# Designing a minibinder against a polyketide cyclase

The target is a polyketide cyclase from Chromatiales, and the sequence used here may be a single domain of the protein. Its binding site combines a largely hydrophobic stretch of helix and loop with a polar patch of strand and loop.

Target sequence: MISACADILIERPAEPVFSFVVLDFFKNYQRWSPEVECLELLSPGPVCVGSTGRQVRVDQGRRTDTTFKIVTLEPLQCLEFLELGERYRIRYALEPVPLEADGVDAPAHTRLILSLDLKRLSLLMRPFETLIRTAAQEGADRMVESIKGLVELEVPGRA

Starting minibinder, 64 residues: MSERFSRLYSEEEIREFLSYIDNLIEQNTDPKDRKDVRRYYQKLKDMFEDGDGDKILEELEEYS

Predicted structure:
């Protein structure tokens, strides 16, 4: 199994971050992951545990078409989904960042944690494991950077 | 291609995987390390194109 984990500080409260990333996942996912060519909610909305989705991804020329299920959704805390063949597990988690008093009315901040677990093809992947892990980690880093940029652009913060 | 190798992977799966790795090498490998990874990649690709499934399995099983 190949794992990558990225985190970033988003200078916004957890509620708008959760709304953007989790509640509106099917509206926004392609915005932070341009590799997703097609994204479809297959179950009736709104999203909840048991909701299913379809994504078509093109990663470095490799096209995949998979169905995934939401296996965890905890308000203001996390979204986790699992591909039906267990080829990948993806988790978005939010952690509050306590703001130390400095005499200014500053908004609470949110640490976004993105975790990717990819099922390793045993023989084919062994010689290239470091290469694949590096690519997955760089992808995760770009995703959290993109989410931060989008949320901070679209949700007013304090100057 | 050996019967053992063909039970694990189709030729289409191998070609798709090799194409994927080729793209990753170009975009995600430190330039100073790229030569070694490309050389090993080419070795596996040549074995596949020659139909040397048993050699591919032997090479992959020895890799750690």
């Amino acid at each position: 199994m190949i794992s990558a984990c990225a985190d970033i500080l988003i200078e916004r409260p957890a509620e708008p971050v959760f709304s953007f990333v989790v509640l509106d996942f099917f509206k926004n996912y392609q915005r932070w992951s341009p590799e997703v060519e097609c994204l479809e909610l297959l179950s009736p909305g709104p999203v909840c545990v048991g909701s299913t989705g379809r994504q078509v991804r093109v990663d470095q020329g490799r096209r995949t078409d998979t169905t995934f299920k939401i296996v965890t959704l905890e308000p203001l805390q996390c979204l986790e989904f699992l591909e039906l063949g267990e080829r990948y597990r993806i988790r978005y988690a939010l952690e509050p960042v306590p703001l130390e008093a400095d005499g200014v009315d500053a908004p609470a901040h949110t640490r976004l944690i993105l975790s990717l677990d990819l099922k390793r093809l045993s023989l084919l992947m062994r010689p290239f494991e470091t290469l694949i892990r590096t690519a997955a980690q760089e992808g995760a880093d770009r995703m959290v950077e993109s989410i931060k940029g989008l949320v901070e652009l679209e949700v007013p913060g304090r100057a | 291609m050996s019967e053992r190798f063909s039970r694990l992977y189709s030729e289409e799966e191998i070609r798709e995987f090799l194409s994927y790795i080729d793209n990753l090498i170009e975009q995600n490998t430190d330039p100073k390390d790229r030569k070694d990874v490309r050389r090993y990649y080419q070795k596996l690709k040549d074995m596949f194109e020659d139909g040397d499934g048993d050699k591919i399995l032997e090479e992959l099983e020895e890799y750690s």

None of these binders has been made or tested, so all structures and binding effects are computed predictions.

The target's hydrophobic stretch includes Leu124, Met125, Pro127, Phe128, Leu131 and Ile132, and its polar patch includes Asp59, Gln60 and Arg62. Helix 2 of the starting binder spans both regions, while helices 3 and 4 meet the hydrophobic one. Each variant is made from the best design so far and compared with it.

## 1. Tyrosine 20 to tryptophan

What happens when binder helix 2 takes a larger aromatic side chain, through the substitution of tyrosine 20 to tryptophan?

Result: Predicted binding is improved, and this variant becomes the best design so far. Tyr20 lies against the target's Gln60 and Arg62. Trp20 keeps those contacts, reaches the target's Met125 and Ile132, and hydrogen-bonds to the backbone of its Asp59. The indole, a broad ring system with an NH donor, seems suited to bridging the polar and hydrophobic regions.

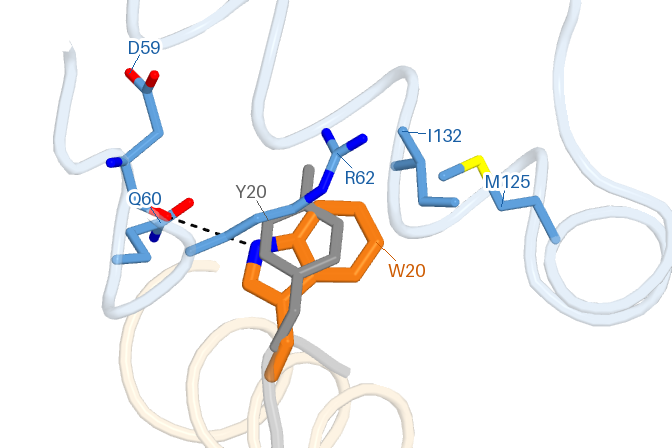
Tyrosine 20 to tryptophan, with the old side chain in gray, the new one in orange, and target Asp59, Gln60, Arg62, Met125 and Ile132 in blue. Throughout, dashed lines are the polar contacts of just the one model drawn; some don't hold up in repeat predictions, and the text doesn't count them.

## 2. Tryptophan 20 to phenylalanine

How does a different aromatic ring compare, if we change tryptophan 20 to phenylalanine?

Result: The variant ranks lower, so Trp20 stays. Phe20 still touches the target's Gln60, Arg62 and Ile132, but it no longer reaches Met125 and has no donor for the Asp59 backbone. Those losses probably account for the difference.

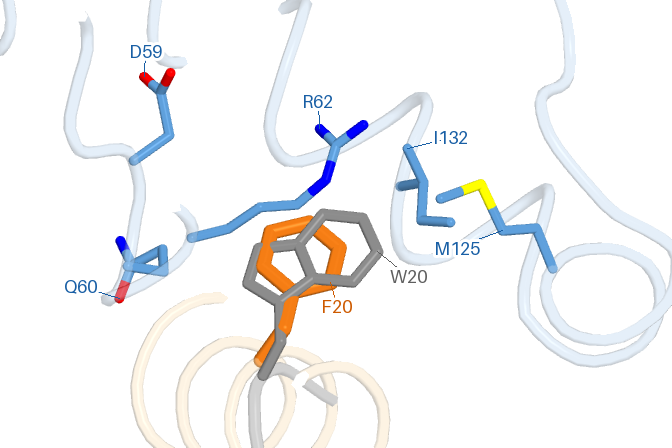
Tryptophan 20 to phenylalanine, beside target Asp59, Gln60, Arg62, Met125 and Ile132.

## 3. Isoleucine 21 to glutamate

What follows from changing isoleucine 21 to glutamate, one step along helix 2?

Result: The predicted loss is large, and Ile21 is kept. Ile21 rests against the target's Phe128, whereas the glutamate variant cannot be placed reliably on the target. A likely reason is the cost of burying a charge against a hydrophobic surface.

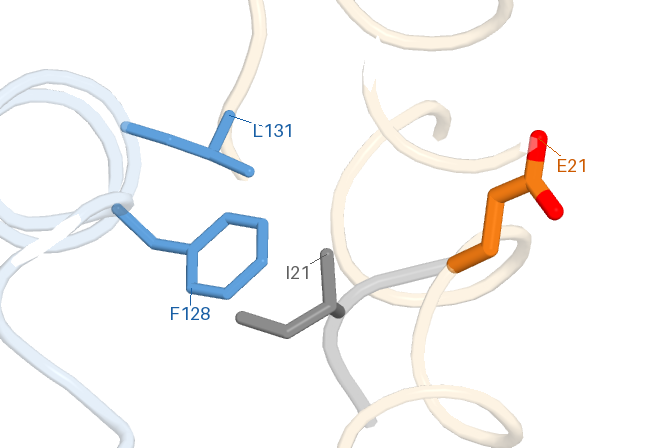
Isoleucine 21 to glutamate, with the variant overlaid on the earlier design's pose near target Phe128 and Leu131.

## 4. Tryptophan 20 to asparagine and phenylalanine 48 to isoleucine

How does the binder fare with tryptophan 20 to asparagine in helix 2 and phenylalanine 48 to isoleucine in helix 3?

Result: It ranks far lower, and both substitutions are dropped. No dependable bound arrangement emerges. Asparagine is too small to span the surface that Trp20 covers, which may explain the loss. Phe48 has no lasting contact with the target, but its replacement could also contribute by disturbing the binder's fold.

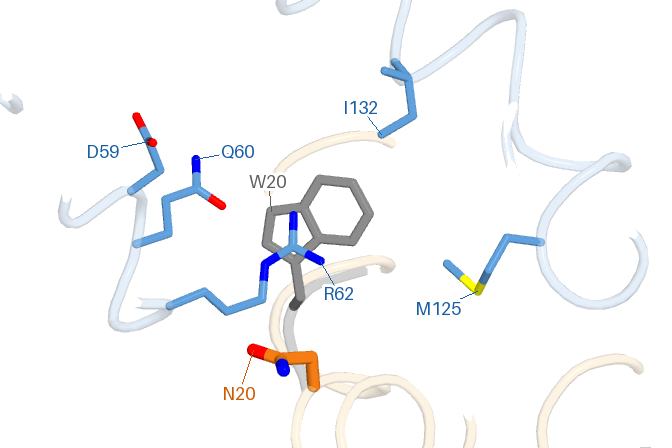
Tryptophan 20 to asparagine, with target Asp59, Gln60, Arg62, Met125 and Ile132.

## 5. Valine 37 to serine and tyrosine 40 to lysine

What if helix 3 becomes more polar, through valine 37 to serine and tyrosine 40 to lysine?

Result: There is a large predicted gain, and both substitutions carry forward. Neither old residue holds a steady target contact in the preceding best design, although Tyr40 touches the target's Pro127 and Phe128 in the starting one.

Ser37 now sits against target Leu131, while Lys40 lies along target Pro127 and Phe128 and hydrogen-bonds to the Pro127 backbone. Binder Ile21 also gains contact with target Leu131, and binder Leu24 with target Ala135. Lysine's hydrocarbon stem and amine tip plausibly suit a nonpolar surface with an exposed carbonyl, and the small serine may allow a closer approach. Neither substitution can be credited alone.

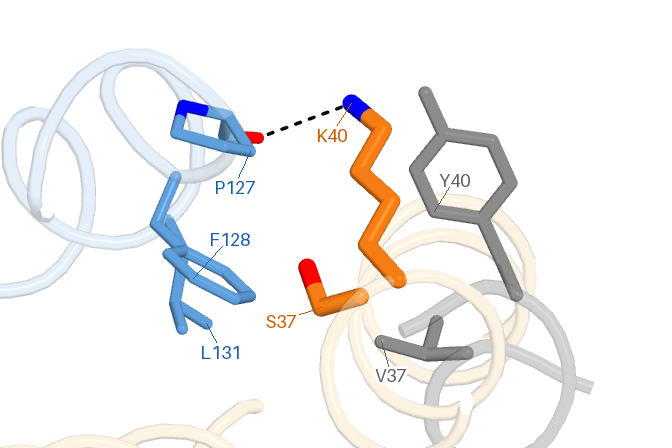
Valine 37 to serine and tyrosine 40 to lysine, with the old binder overlaid on the new pose near target Pro127, Phe128 and Leu131.

## 6. Asparagine 23 to phenylalanine and isoleucine 25 to valine

Back in helix 2, what comes of pairing asparagine 23 to phenylalanine with isoleucine 25 to valine?

Result: Predicted binding is sharply reduced, and the pair is set aside. Asn23 hydrogen-bonds to the target's Gln60 backbone. Phe23 cannot, though it touches target Gln60, Arg62, Ile132 and Ala135. Val25 loses the contact that Ile25 makes with target Leu131.

The binder also shifts. New contacts appear, including a hydrogen bond from its Ser19 to target Arg62, but its Tyr9 and Trp20 lose their bonds to the target backbone and its Phe17 leaves target Phe128. The new contacts apparently fail to compensate, and either substitution may be responsible.

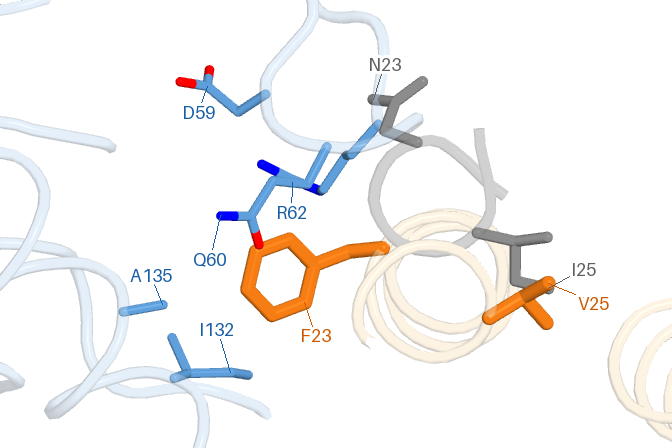
Asparagine 23 to phenylalanine and isoleucine 25 to valine, with the old binder overlaid on the new pose near target Asp59, Gln60, Arg62, Ile132 and Ala135.

## 7. Phenylalanine 48 to valine

What is the effect of shrinking phenylalanine 48 to valine in helix 3?

Result: Predicted binding is essentially unchanged, and Phe48 stays. Neither side chain steadily engages the target, and a new contact between binder Phe5 and target Leu124 brings no evident benefit. This tolerance suggests that removing Trp20 is the main problem in variant 4.

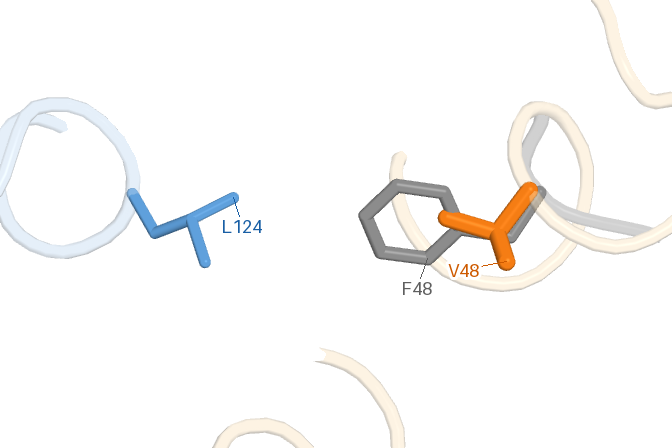
Phenylalanine 48 to valine, with target Leu124.

## 8. Glutamine 27 to histidine

Where does glutamine 27 to histidine, at the end of helix 2, leave the design?

Result: It ranks about the same, so Gln27 remains. Gln27 touches the target's Gln60, and His27 adds a hydrogen bond to that contact, while binder Leu24 loses touch with target Ala135. The new bond may be worth little because it replaces bonds to water.

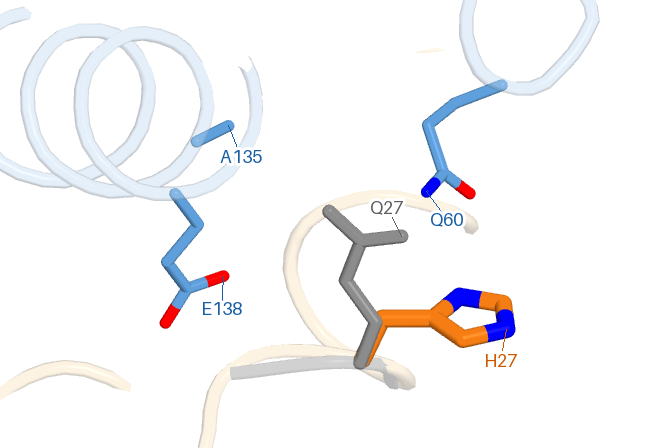
Glutamine 27 to histidine, near target Gln60, Ala135 and Glu138.

## 9. Glutamine 27 to asparagine

How about a shorter amide, with glutamine 27 to asparagine?

Result: There is no clear predicted gain or loss, and Gln27 is again retained. Asn27 trades packing against target Gln60 for a hydrogen bond to it, and binder Leu24 again parts from target Ala135. Position 27 appears to accept several polar side chains.

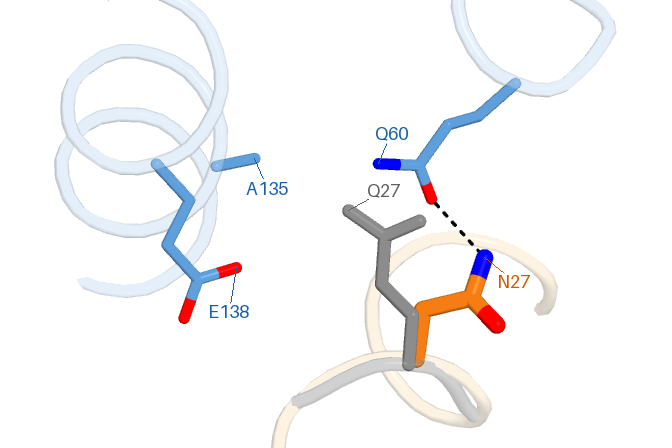
Glutamine 27 to asparagine, near target Gln60, Ala135 and Glu138.

## 10. Arginine 34 to lysine

What does arginine 34 to lysine do in helix 3?

Result: The ranking holds about level, and Arg34 stays. Neither residue makes a persistent contact with the target, and the positive charge is preserved, so the interface probably sees little difference.

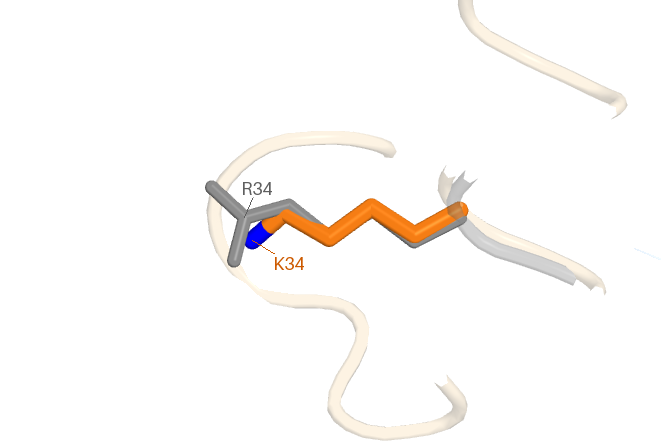
Arginine 34 to lysine, with no target residue near enough to be drawn.

## 11. Serine 37 to tyrosine

How does the design respond to a larger side chain in helix 3, with serine 37 to tyrosine?

Result: Predicted binding is reduced, so Ser37 is kept. Where serine touches only the target's Leu131, Tyr37 also meets its Phe128 and hydrogen-bonds to the Leu131 backbone. However, binder Lys40 loses its bond to target Pro127, and binder Ile21 and Leu24 lose target Leu131 and Ala135, respectively. The bulky ring seems to make its contacts at its neighbors' expense.

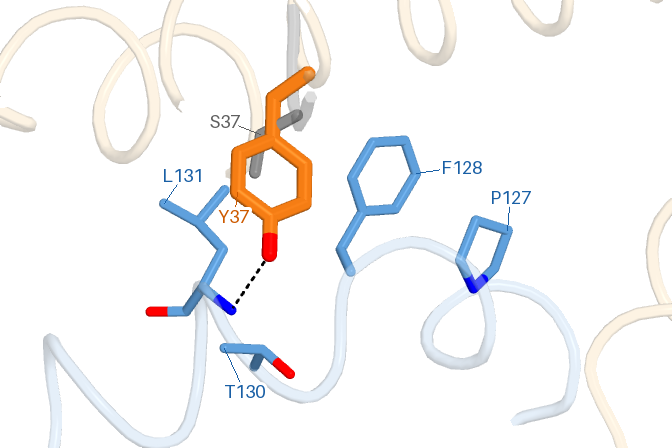
Serine 37 to tyrosine, beside target Pro127, Phe128, Thr130 and Leu131.

## 12. Isoleucine 21 to tyrosine

What would you expect from isoleucine 21 to tyrosine in helix 2?

Result: This variant ranks lower, and Ile21 stays. Isoleucine contacts the target's Phe128 and Leu131. Tyr21 keeps Phe128 and hydrogen-bonds to the target backbone at Leu124 and Met125, but gives up Leu131. Binder Phe17 also loses target Phe128, and binder Leu24 loses target Ile132 and Ala135. Snug hydrophobic packing appears to matter more here than added hydrogen bonds.

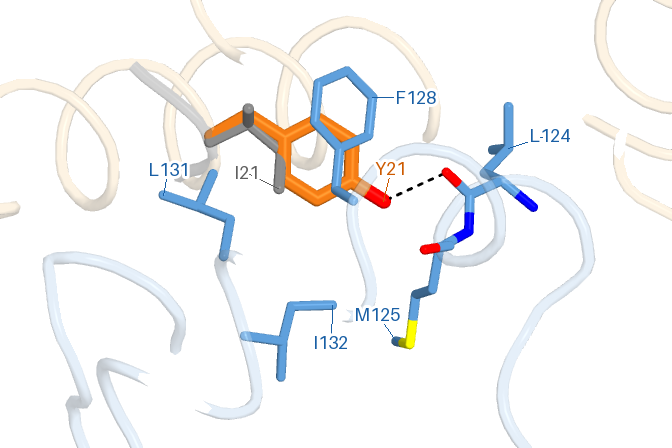
Isoleucine 21 to tyrosine, among target Leu124, Met125, Phe128, Leu131 and Ile132.

## 13. Aspartate 33 to isoleucine

What if a charge in helix 3 gives way to a hydrophobic group, through aspartate 33 to isoleucine?

Result: Predicted binding is about the same, and Asp33 remains. Aspartate only grazes the target's Thr130, Leu131 and Thr134. Ile33 settles against Thr130 and Leu131, while binder Leu24 loses target Ala135. Firmer contact at this position seems to add little overall.

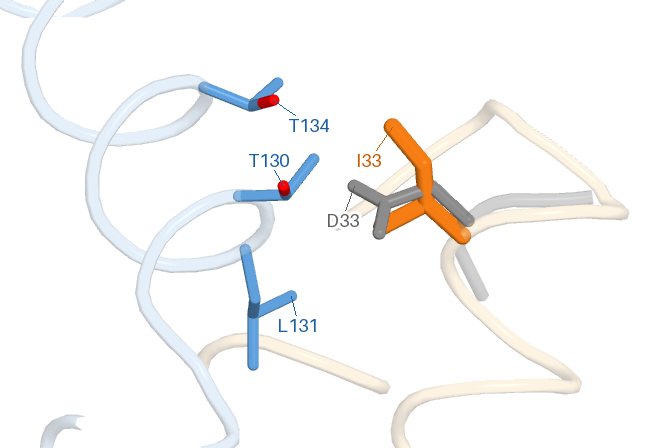
Aspartate 33 to isoleucine, near target Thr130, Leu131 and Thr134.

## 14. Glutamate 59 to phenylalanine

How does a similar exchange in binder helix 4, glutamate 59 to phenylalanine, turn out?

Result: The variant ranks higher and becomes the best design so far. Binder Glu59 has no stable contact with the target, whereas Phe59 rests on target Pro127. Aromatic rings often pack well against proline, which may explain the predicted gain.

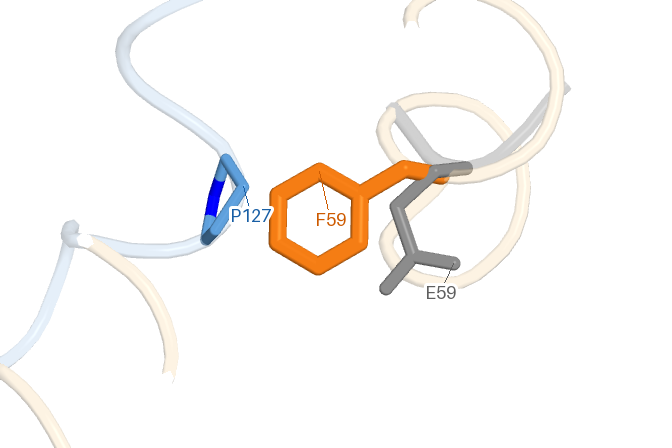
Binder glutamate 59 to phenylalanine, beside target Pro127.

## 15. Tryptophan 20 to leucine and tyrosine 41 to leucine

What happens with tryptophan 20 to leucine in helix 2 and tyrosine 41 to leucine in helix 3?

Result: A large predicted loss follows, and neither is kept. Of the target residues that Trp20 reaches, Leu20 retains only Gln60. Leu41 touches target Phe128, as Tyr41 does. Binder Leu24 and Gln27 lose target Ala135 and Gln60, respectively, while binder Phe5 gains target Leu124. The contacts point toward position 20, but a cost at position 41 cannot be excluded.

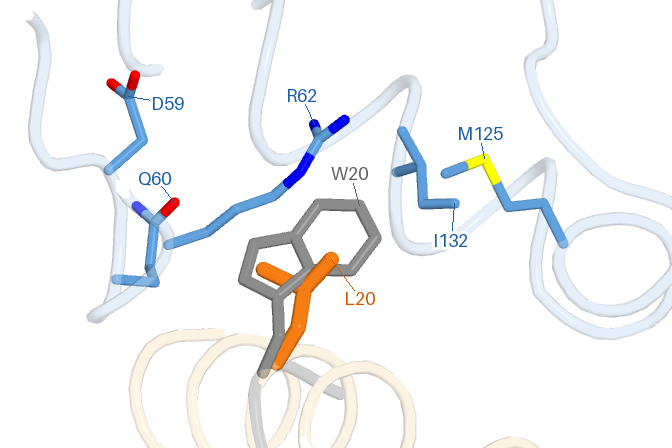
Tryptophan 20 to leucine, with target Asp59, Gln60, Arg62, Met125 and Ile132.

## 16. Aspartate 33 to asparagine

What comes of removing a charge from helix 3 while keeping the shape, with aspartate 33 to asparagine?

Result: Predicted binding is effectively unchanged, so Asp33 stays. Asn33 replaces aspartate's glancing contacts with a hydrogen bond to target Thr134. As at position 27, an added polar bond does not noticeably move the ranking.

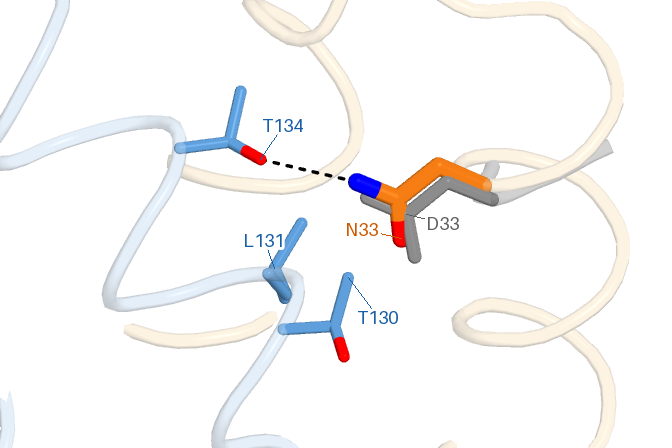
Aspartate 33 to asparagine, near target Thr130, Leu131 and Thr134.

## 17. Tryptophan 20 to valine

How does a small, branched side chain fare in helix 2, with tryptophan 20 to valine?

Result: The variant ranks far lower, and Trp20 is retained. Val20 touches only the target's Ile132, without the bond to its Asp59. The binder shifts, its Ile21 leaves target Leu131, and its Asn23 loses hold of target Gln60. Because this substitution is made alone, it strongly suggests that Trp20 anchors the surrounding interface.

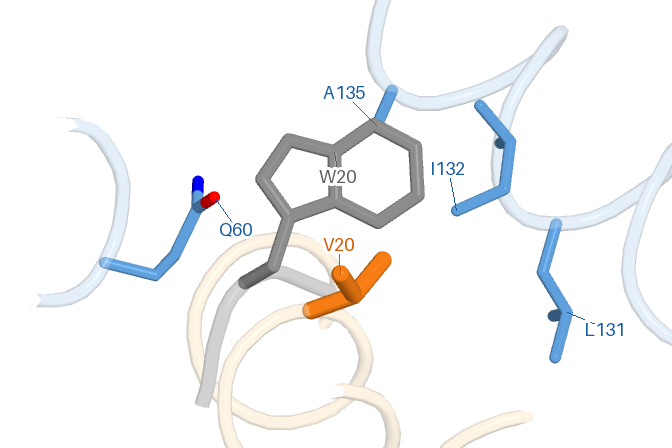
Tryptophan 20 to valine, with the old binder overlaid on the new pose near target Gln60, Leu131, Ile132 and Ala135.

## What this target wants from a binder

The best design overall is variant 14, which ranks far higher than the start and has a confidently predicted interface. It carries tyrosine 20 to tryptophan, valine 37 to serine, tyrosine 40 to lysine and glutamate 59 to phenylalanine.

Final sequence: MSERFSRLYSEEEIREFLSWIDNLIEQNTDPKDRKDSRRKYQKLKDMFEDGDGDKILEFLEEYS

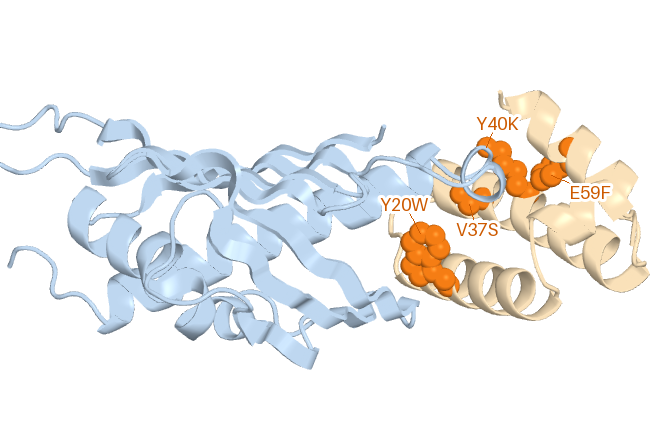
The whole final complex, with the target in pale blue, the binder in pale orange, and side chains that differ from the start as orange spheres.

In binder helix 2, the predictions favor tryptophan at position 20, joining the target's Asp59 backbone to its hydrophobic stretch, and a compact hydrophobic isoleucine at 21 against target Phe128 and Leu131. They also favor keeping Asn23 and Ile25, though these are varied only together.

In helices 3 and 4, they favor a small Ser37 beside target Leu131, paired with Lys40 reaching the target's Pro127 backbone, and an aromatic Phe59 on the same proline. Binder Tyr9, Phe17, Leu24, Tyr41, Leu44, Leu60 and Tyr63 supply further aromatic and aliphatic packing, although none is varied alone. Positions 27, 33, 34 and 48 tolerate the single substitutions tried without a predicted gain.

The predictions argue against smaller side chains at 20, a negative charge at 21, and a bulky tyrosine at 21 or 37. They favor new contacts that leave the neighboring packing and the bonds to the target backbone intact.